The target is a DUF4142 domain-containing protein from Lysobacter.

Target sequence: MSHTIALSAARRRASAPFAALRAVALTLLMLFAHGASADPAAADQRLAITKQNFTALKQSYTIAKMQLQMGQPTPAGVSFTLAKAQAQQMVANLVTLRNDNQHTLDNGLYLNGAAQQQAVNYTDVAKSLAQQLQTRLMILSIQPTSQLDLVLADQSLTQLTLKMTQLEQAMIAAQQ

Starting binder sequence: DEEIERRLFRILKILLALLEYVDEQAEKSGDPDLVDAGSNILIAMIRVVMMLVYVIEQARRRRERR

This is the structural model for those sequences.
Amino acid sequence: MSHTIALSAARRRASAPFAALRAVALTLLMLFAHGASADPAAADQRLAITKQNFTALKQSYTIAKMQLQMGQPTPAGVSFTLAKAQAQQMVANLVTLRNDNQHTLDNGLYLNGAAQQQAVNYTDVAKSLAQQLQTRLMILSIQPTSQLDLVLADQSLTQLTLKMTQLEQAMIAAQQ
Amino acid sequence: DEEIERRLFRILKILLALLEYVDEQAEKSGDPDLVDAGSNILIAMIRVVMMLVYVIEQARRRRERR
Repeated sequence: MSHTIALSAARRRASAPFAALRAVALTLLMLFAHGASADPAAADQRLAITKQNFTALKQSYTIAKMQLQMGQPTPAGVSFTLAKAQAQQMVANLVTLRNDNQHTLDNGLYLNGAAQQQAVNYTDVAKSLAQQLQTRLMILSIQPTSQLDLVLADQSLTQLTLKMTQLEQAMIAAQQ
Repeated sequence: DEEIERRLFRILKILLALLEYVDEQAEKSGDPDLVDAGSNILIAMIRVVMMLVYVIEQARRRRERR
């Protein structure tokens, strides 16, 4: 009787660690799916992608202006088209980043709620500036020599550069 | 060839229109998969632009050799 009961309990205990391992794995999957996949990591990744868009935008814009100085407006129009496409993607990435930063703020995932709020606010401003820049680049893709749109694009680029720096700094500060 | 150049410009315009549509849907939905689909369209646009620049430069060199 004792050996039979002990063997049955041992078999259940051997099965119990396997079943417990499955339950722990499912719990960890639910935790990782819910919180550990990590709105903060998603926001950081989205910021990195957004910065890549902005770097490529600035490169295409600089090339377009060089082509204008060389009297090559048709190539400049193509370069402005690439810059516009990068700005358009940047706006879409900033919408996603804003949602990630808002989710982090709403769930209190970082210690510094004021900096989290600033990150959301700076994301909104950066999106607006990227949209303004997108509009100028669209016009420049058609009329590459428009001096008004070149001035407005330069202004938007300067402001967007500052805002992207402030956004990144706010995101870093939020995590501390 | 000017025919190749015209085809490349047309392809670029089609890709830009597609990118505009996909990015608009991404902004409305907030869906990061749609933004990432837009990135693939942008990569295709970059490749088309590289071909276009090559074709334009070859045409310019032919004119200058005359």

All structures and binding outcomes here are computed predictions, untested by experiment.

## Design 1: positions 27 and 52

The starting binder is the first template, meaning the best design so far, on which mutations are made. Mutating E to P at position 27 and L to F at position 52 gives a much poorer predicted binder. In the template, E27 rests against target A92 and V95, and L52 against target V78; the variant cannot be placed reliably. Proline may disrupt the binder's first helix, but its effect cannot be separated from that of F52. Neither mutation is kept.

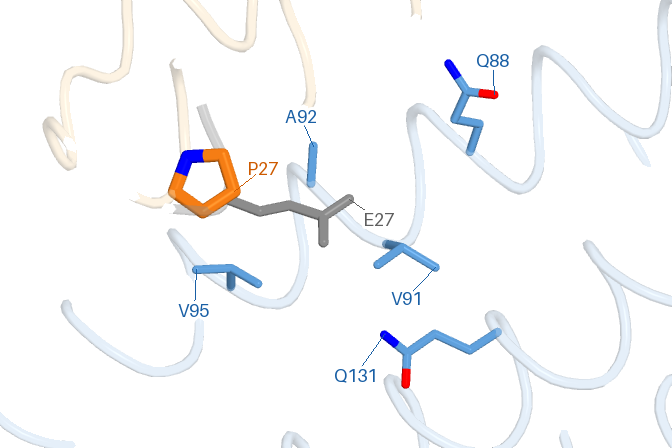
E to P at position 27, overlaid on the template near target A92 and V95, with the old side chain gray, the new one orange and target residues blue. Only one of the repeated predictions is pictured each time, with dashes for its possible hydrogen bonds; the discussion ignores those that don't recur across predictions.

## Design 2: positions 16 and 49

Changing L to E at position 16 and V to K at position 49 is expected to reduce affinity greatly. Binder L16 only grazes target T81 and K84, whereas V49 sits against target V78 and L82. No dependable complex emerges, plausibly because lysine brings a charge to that hydrophobic patch, though either mutation could contribute. The template stands.

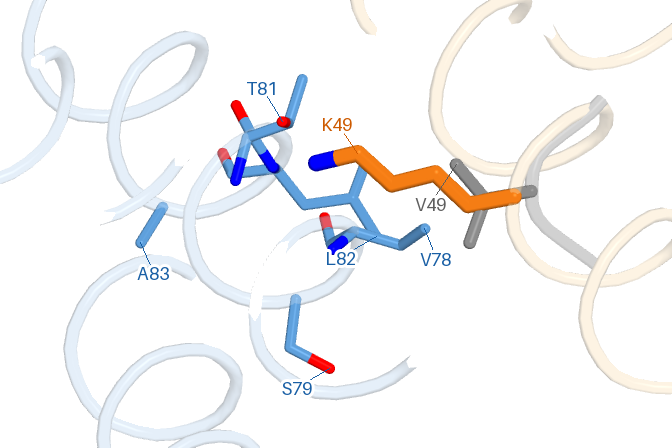
V to K at position 49, overlaid near target V78 and L82.

## Design 3: positions 32 and 52

With P to E at position 32 and L to V at position 52, the design is a far poorer predicted binder and is set aside. Binder P32 lightly brushes target R46 and T96, and L52 meets target V78. The new contacts are uncertain. Losing proline might alter the start of the second helix, while valine shortens the reach toward V78.

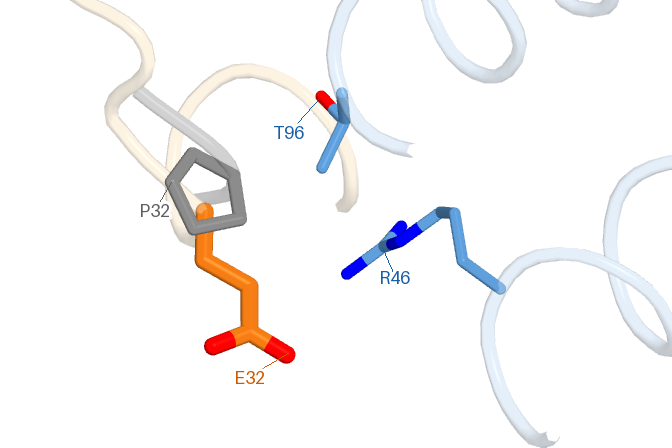
P to E at position 32, overlaid near target R46 and T96.

## Design 4: position 16

Mutating L to P at position 16 is expected to reduce affinity sharply, so it is dropped. The leucine has little contact with target T81 and K84 to lose, yet the variant finds no reliable placement. Backbone damage is a likely cause, since proline lacks the amide hydrogen needed for helical hydrogen bonding.

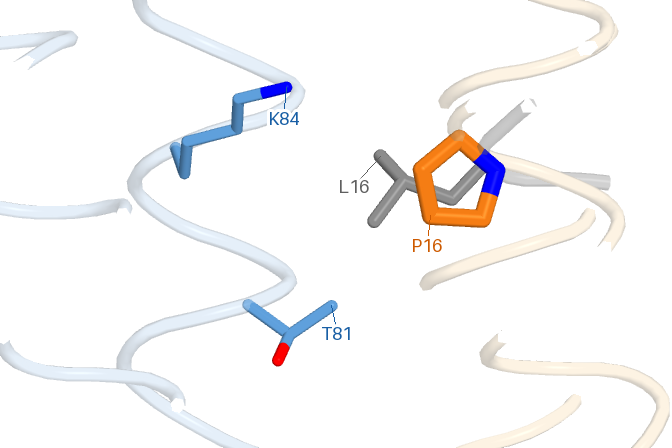
L to P at position 16, overlaid near target T81 and K84.

## Design 5: positions 42 and 50

Combining L to A at position 42 with M to F at position 50 makes a much poorer predicted binder. Binder L42 nestles against target A85, Q86 and Q89, while M50 has no consistent target contact. Alanine could leave a gap, but the complex is uncertain and neither mutation is tested alone. Both are discarded.

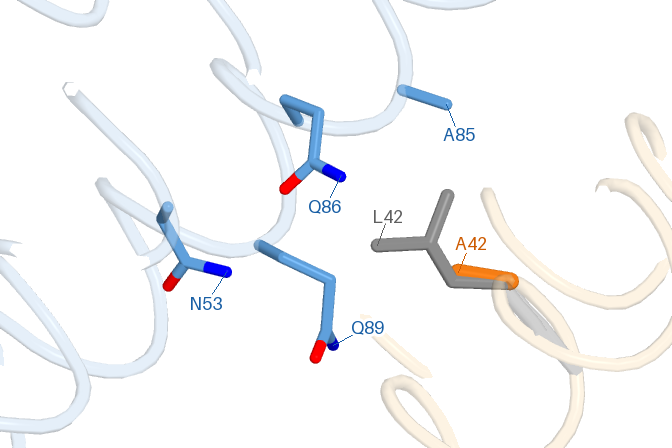
L to A at position 42, overlaid near target A85, Q86 and Q89.

## Design 6: position 30

A change from G to K at position 30 is expected to reduce affinity greatly and is not kept. This binder loop residue only skims target T96 and N99, so contacts do not explain why the variant lacks a clear binding mode. The turn between the helices may need backbone angles that glycine adopts easily.

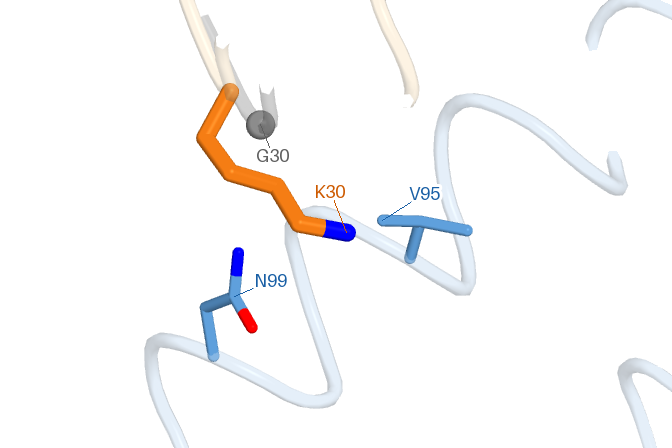
G to K at position 30, overlaid near target V95 and N99.

## Design 7: position 42

The design with L to K at position 42 is a far poorer predicted binder. Leucine's fit against target A85, Q86 and Q89 gives way to an uncertain arrangement. Although glutamine has a polar tip, its carbon stem can pack against leucine, and burying a charge here is probably costly. The template keeps L42.

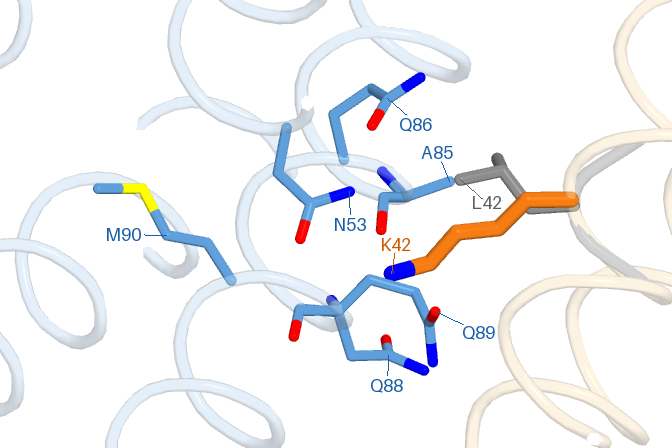
L to K at position 42, overlaid near target A85, Q86 and Q89.

## Design 8: position 19

Changing L to N at position 19 yields a much poorer predicted binder, so leucine stays. Binder L19 lies against target A85 and Q89 and makes a backbone-mediated hydrogen bond with target Q88. Asparagine's contacts cannot be assigned confidently, but a smaller, polar side chain probably cannot replace that nonpolar packing.

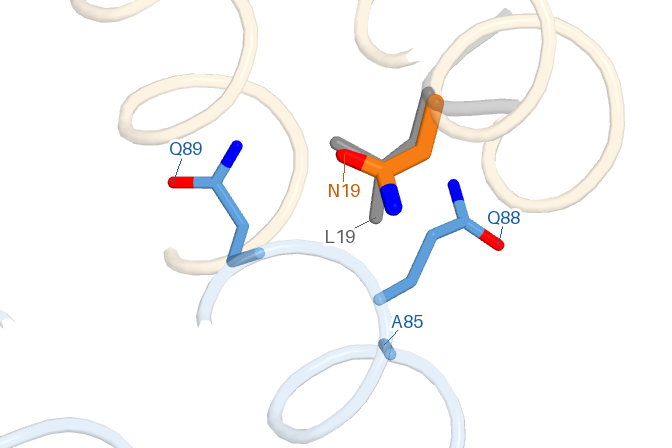
L to N at position 19, overlaid near target A85, Q88 and Q89.

## Design 9: position 9

Mutating F to H at position 9 is expected to leave affinity about unchanged. Phenylalanine leans on target V78, which histidine hardly reaches. As the binder shifts, its S39 and L42 lose their respective hydrogen bond and packing with target Q89. Meanwhile binder I43 meets target F32, and binder I46 meets target A25 and L28, perhaps offsetting those losses. The template is retained.

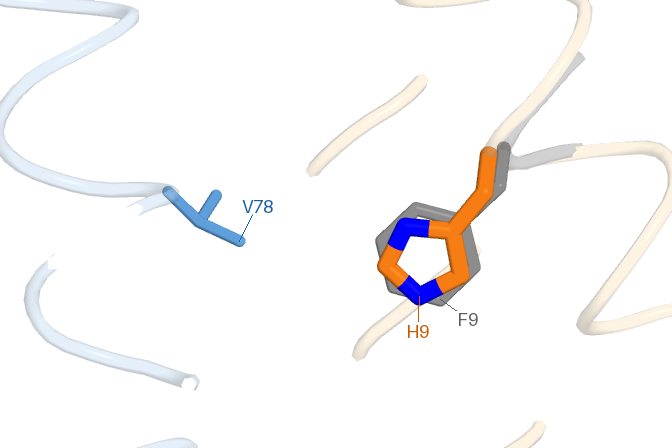
F to H at position 9 near target V78, with the old binder overlaid on the new pose.

## Design 10: position 52

On its own, L to V at position 52 gives a comparable predicted binder and is not adopted. Valine loses steady contact with target V78, the binder shifts, and its S39 no longer hydrogen-bonds to target Q89. This tolerance suggests that the drop in design 3 comes from the mutation at position 32, alone or in combination.

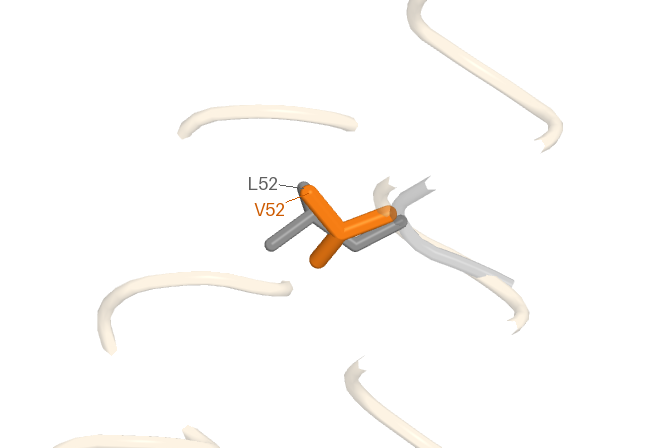
L to V at position 52, with no target residue close enough to be drawn.

## Design 11: positions 19 and 30

Together, L to D at position 19 and G to A at position 30 are expected to reduce affinity severely. No trustworthy complex results. Aspartate would put a charge where leucine meets target A85 and Q89, and alanine might strain the binder's loop. Both readings fit designs 6 and 8, and neither mutation is carried forward.

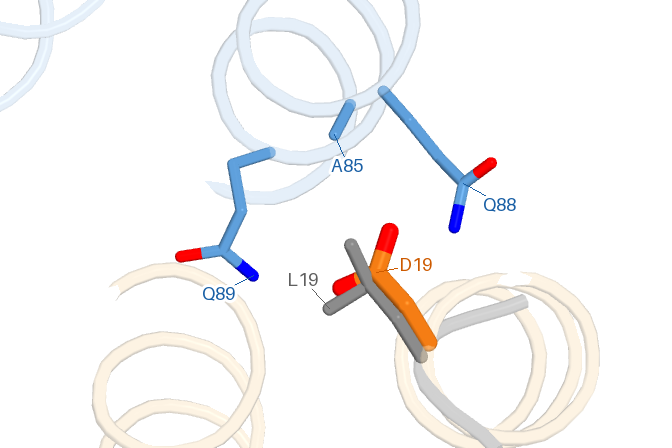
L to D at position 19, overlaid near target A85, Q88 and Q89.

## Design 12: position 49

Mutating V to L at position 49 produces a far poorer predicted binder, leaving the template unchanged. Valine fits against target V78 and L82, but the leucine variant has no clear placement. Since leucine is also hydrophobic, size and shape probably matter here, and even one extra carbon may crowd the interface.

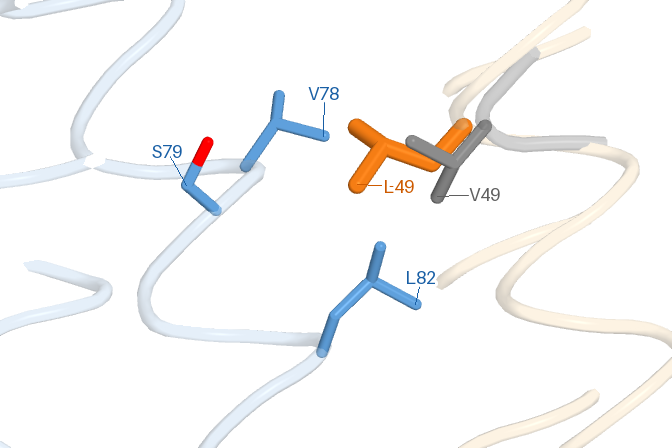
V to L at position 49, overlaid near target V78, S79 and L82.

## Design 13: position 20

Switching E to K at position 20 is expected to reduce affinity greatly and is rejected. Binder E20 forms a salt bridge with target K84 and rests against target Q88. The new geometry is uncertain, but reversing the charge would plausibly turn attraction to K84 into repulsion.

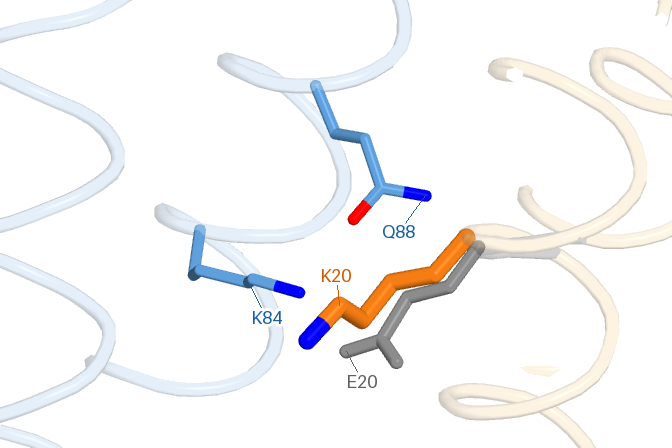
E to K at position 20, overlaid near target K84 and Q88.

## Design 14: positions 16 and 20

With L to E at position 16 and E to D at position 20, the design is a much better predicted binder and becomes the template. Where leucine made only glancing contact, E16 forms a salt bridge with target K84. Binder D20 preserves the other bridge to K84 and hydrogen-bonds to target Q88. The binder shifts, its E27 gaining contact with target V91 and its S39 losing the hydrogen bond to target Q89.

Two carboxylates around one lysine plausibly explain the gain, though neither mutation is isolated. Because E16 is accommodated here, K49 looks the likelier problem in design 2.

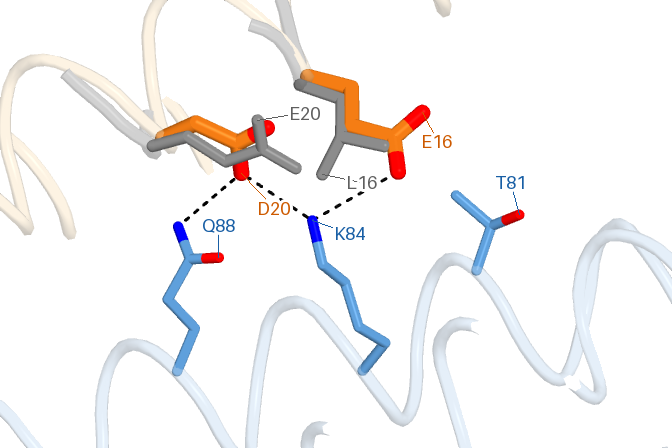
L to E at position 16 and E to D at position 20, with target T81, K84 and Q88.

## Design 15: position 46

On the template carrying E16 and D20, mutating I to Q at position 46 is expected to enhance affinity, and the mutation is kept. Isoleucine scarcely reaches target L82 and Q86, whereas the longer glutamine settles against L82.

The binder shifts again: its S39 regains the hydrogen bond to target Q89, E16 meets target T81, and L52 meets target V78. In exchange, binder L19 loses its backbone-mediated bond with target Q88 and its contact with Q89, and D20 loses its bridge to target K84. The benefit may therefore reflect the overall reseating as well as the glutamine's own contact.

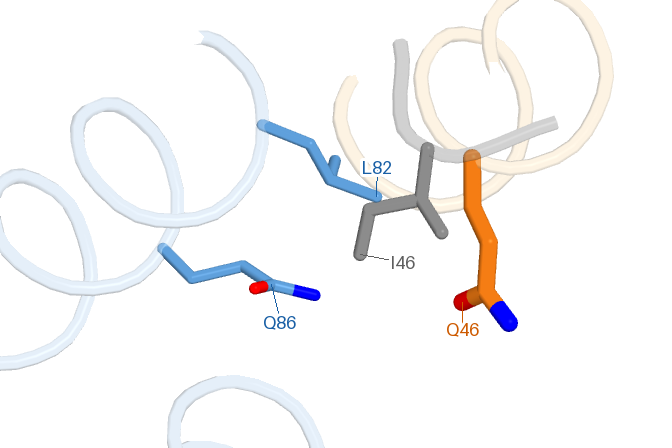
I to Q at position 46 near target L82 and Q86, with the old binder overlaid on the new pose.

## The resulting interface

Design 15, carrying E16, D20 and Q46, is the best overall and a far better predicted binder than the start, with a confidently modelled interface.

Final binder sequence: DEEIERRLFRILKILEALLDYVDEQAEKSGDPDLVDAGSNILIAMQRVVMMLVYVIEQARRRRERR

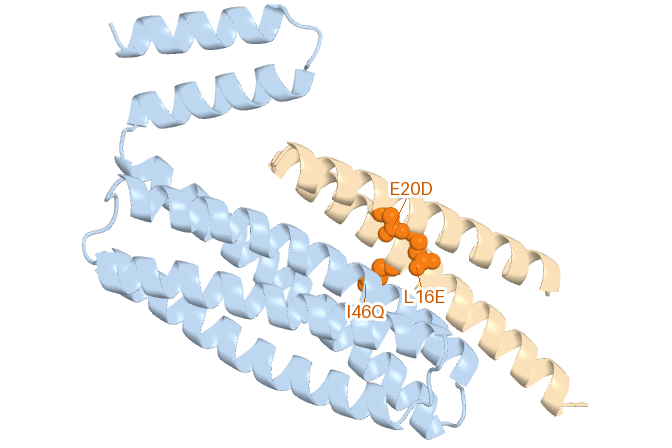
The final complex, with the target pale blue, the binder pale orange and side chains that differ from the start as orange spheres.

The predictions favor two binder helices covering the target's helical surface from P75 to N93. Nonpolar side chains carry the middle: leucines at binder positions 19 and 42 around target A85, and a compact valine at 49 against target V78 and L82. Glutamine at 46 suits the edge of that patch, while positions 9 and 52 tolerate histidine and valine, respectively.

Around this core, the predictions favor acidic residues at binder positions 16 and 20, facing target K84 and Q88. The final model also pairs binder D23, D36 and S39 with target Q88, R46 and Q89, respectively, although these positions are never varied.

The predictions disfavor polar replacements at binder position 19, lysine at 20 or 42, extra bulk at 49, and proline within the first helix. They also favor leaving the turn between the helices intact, with G30 and probably P32 in place.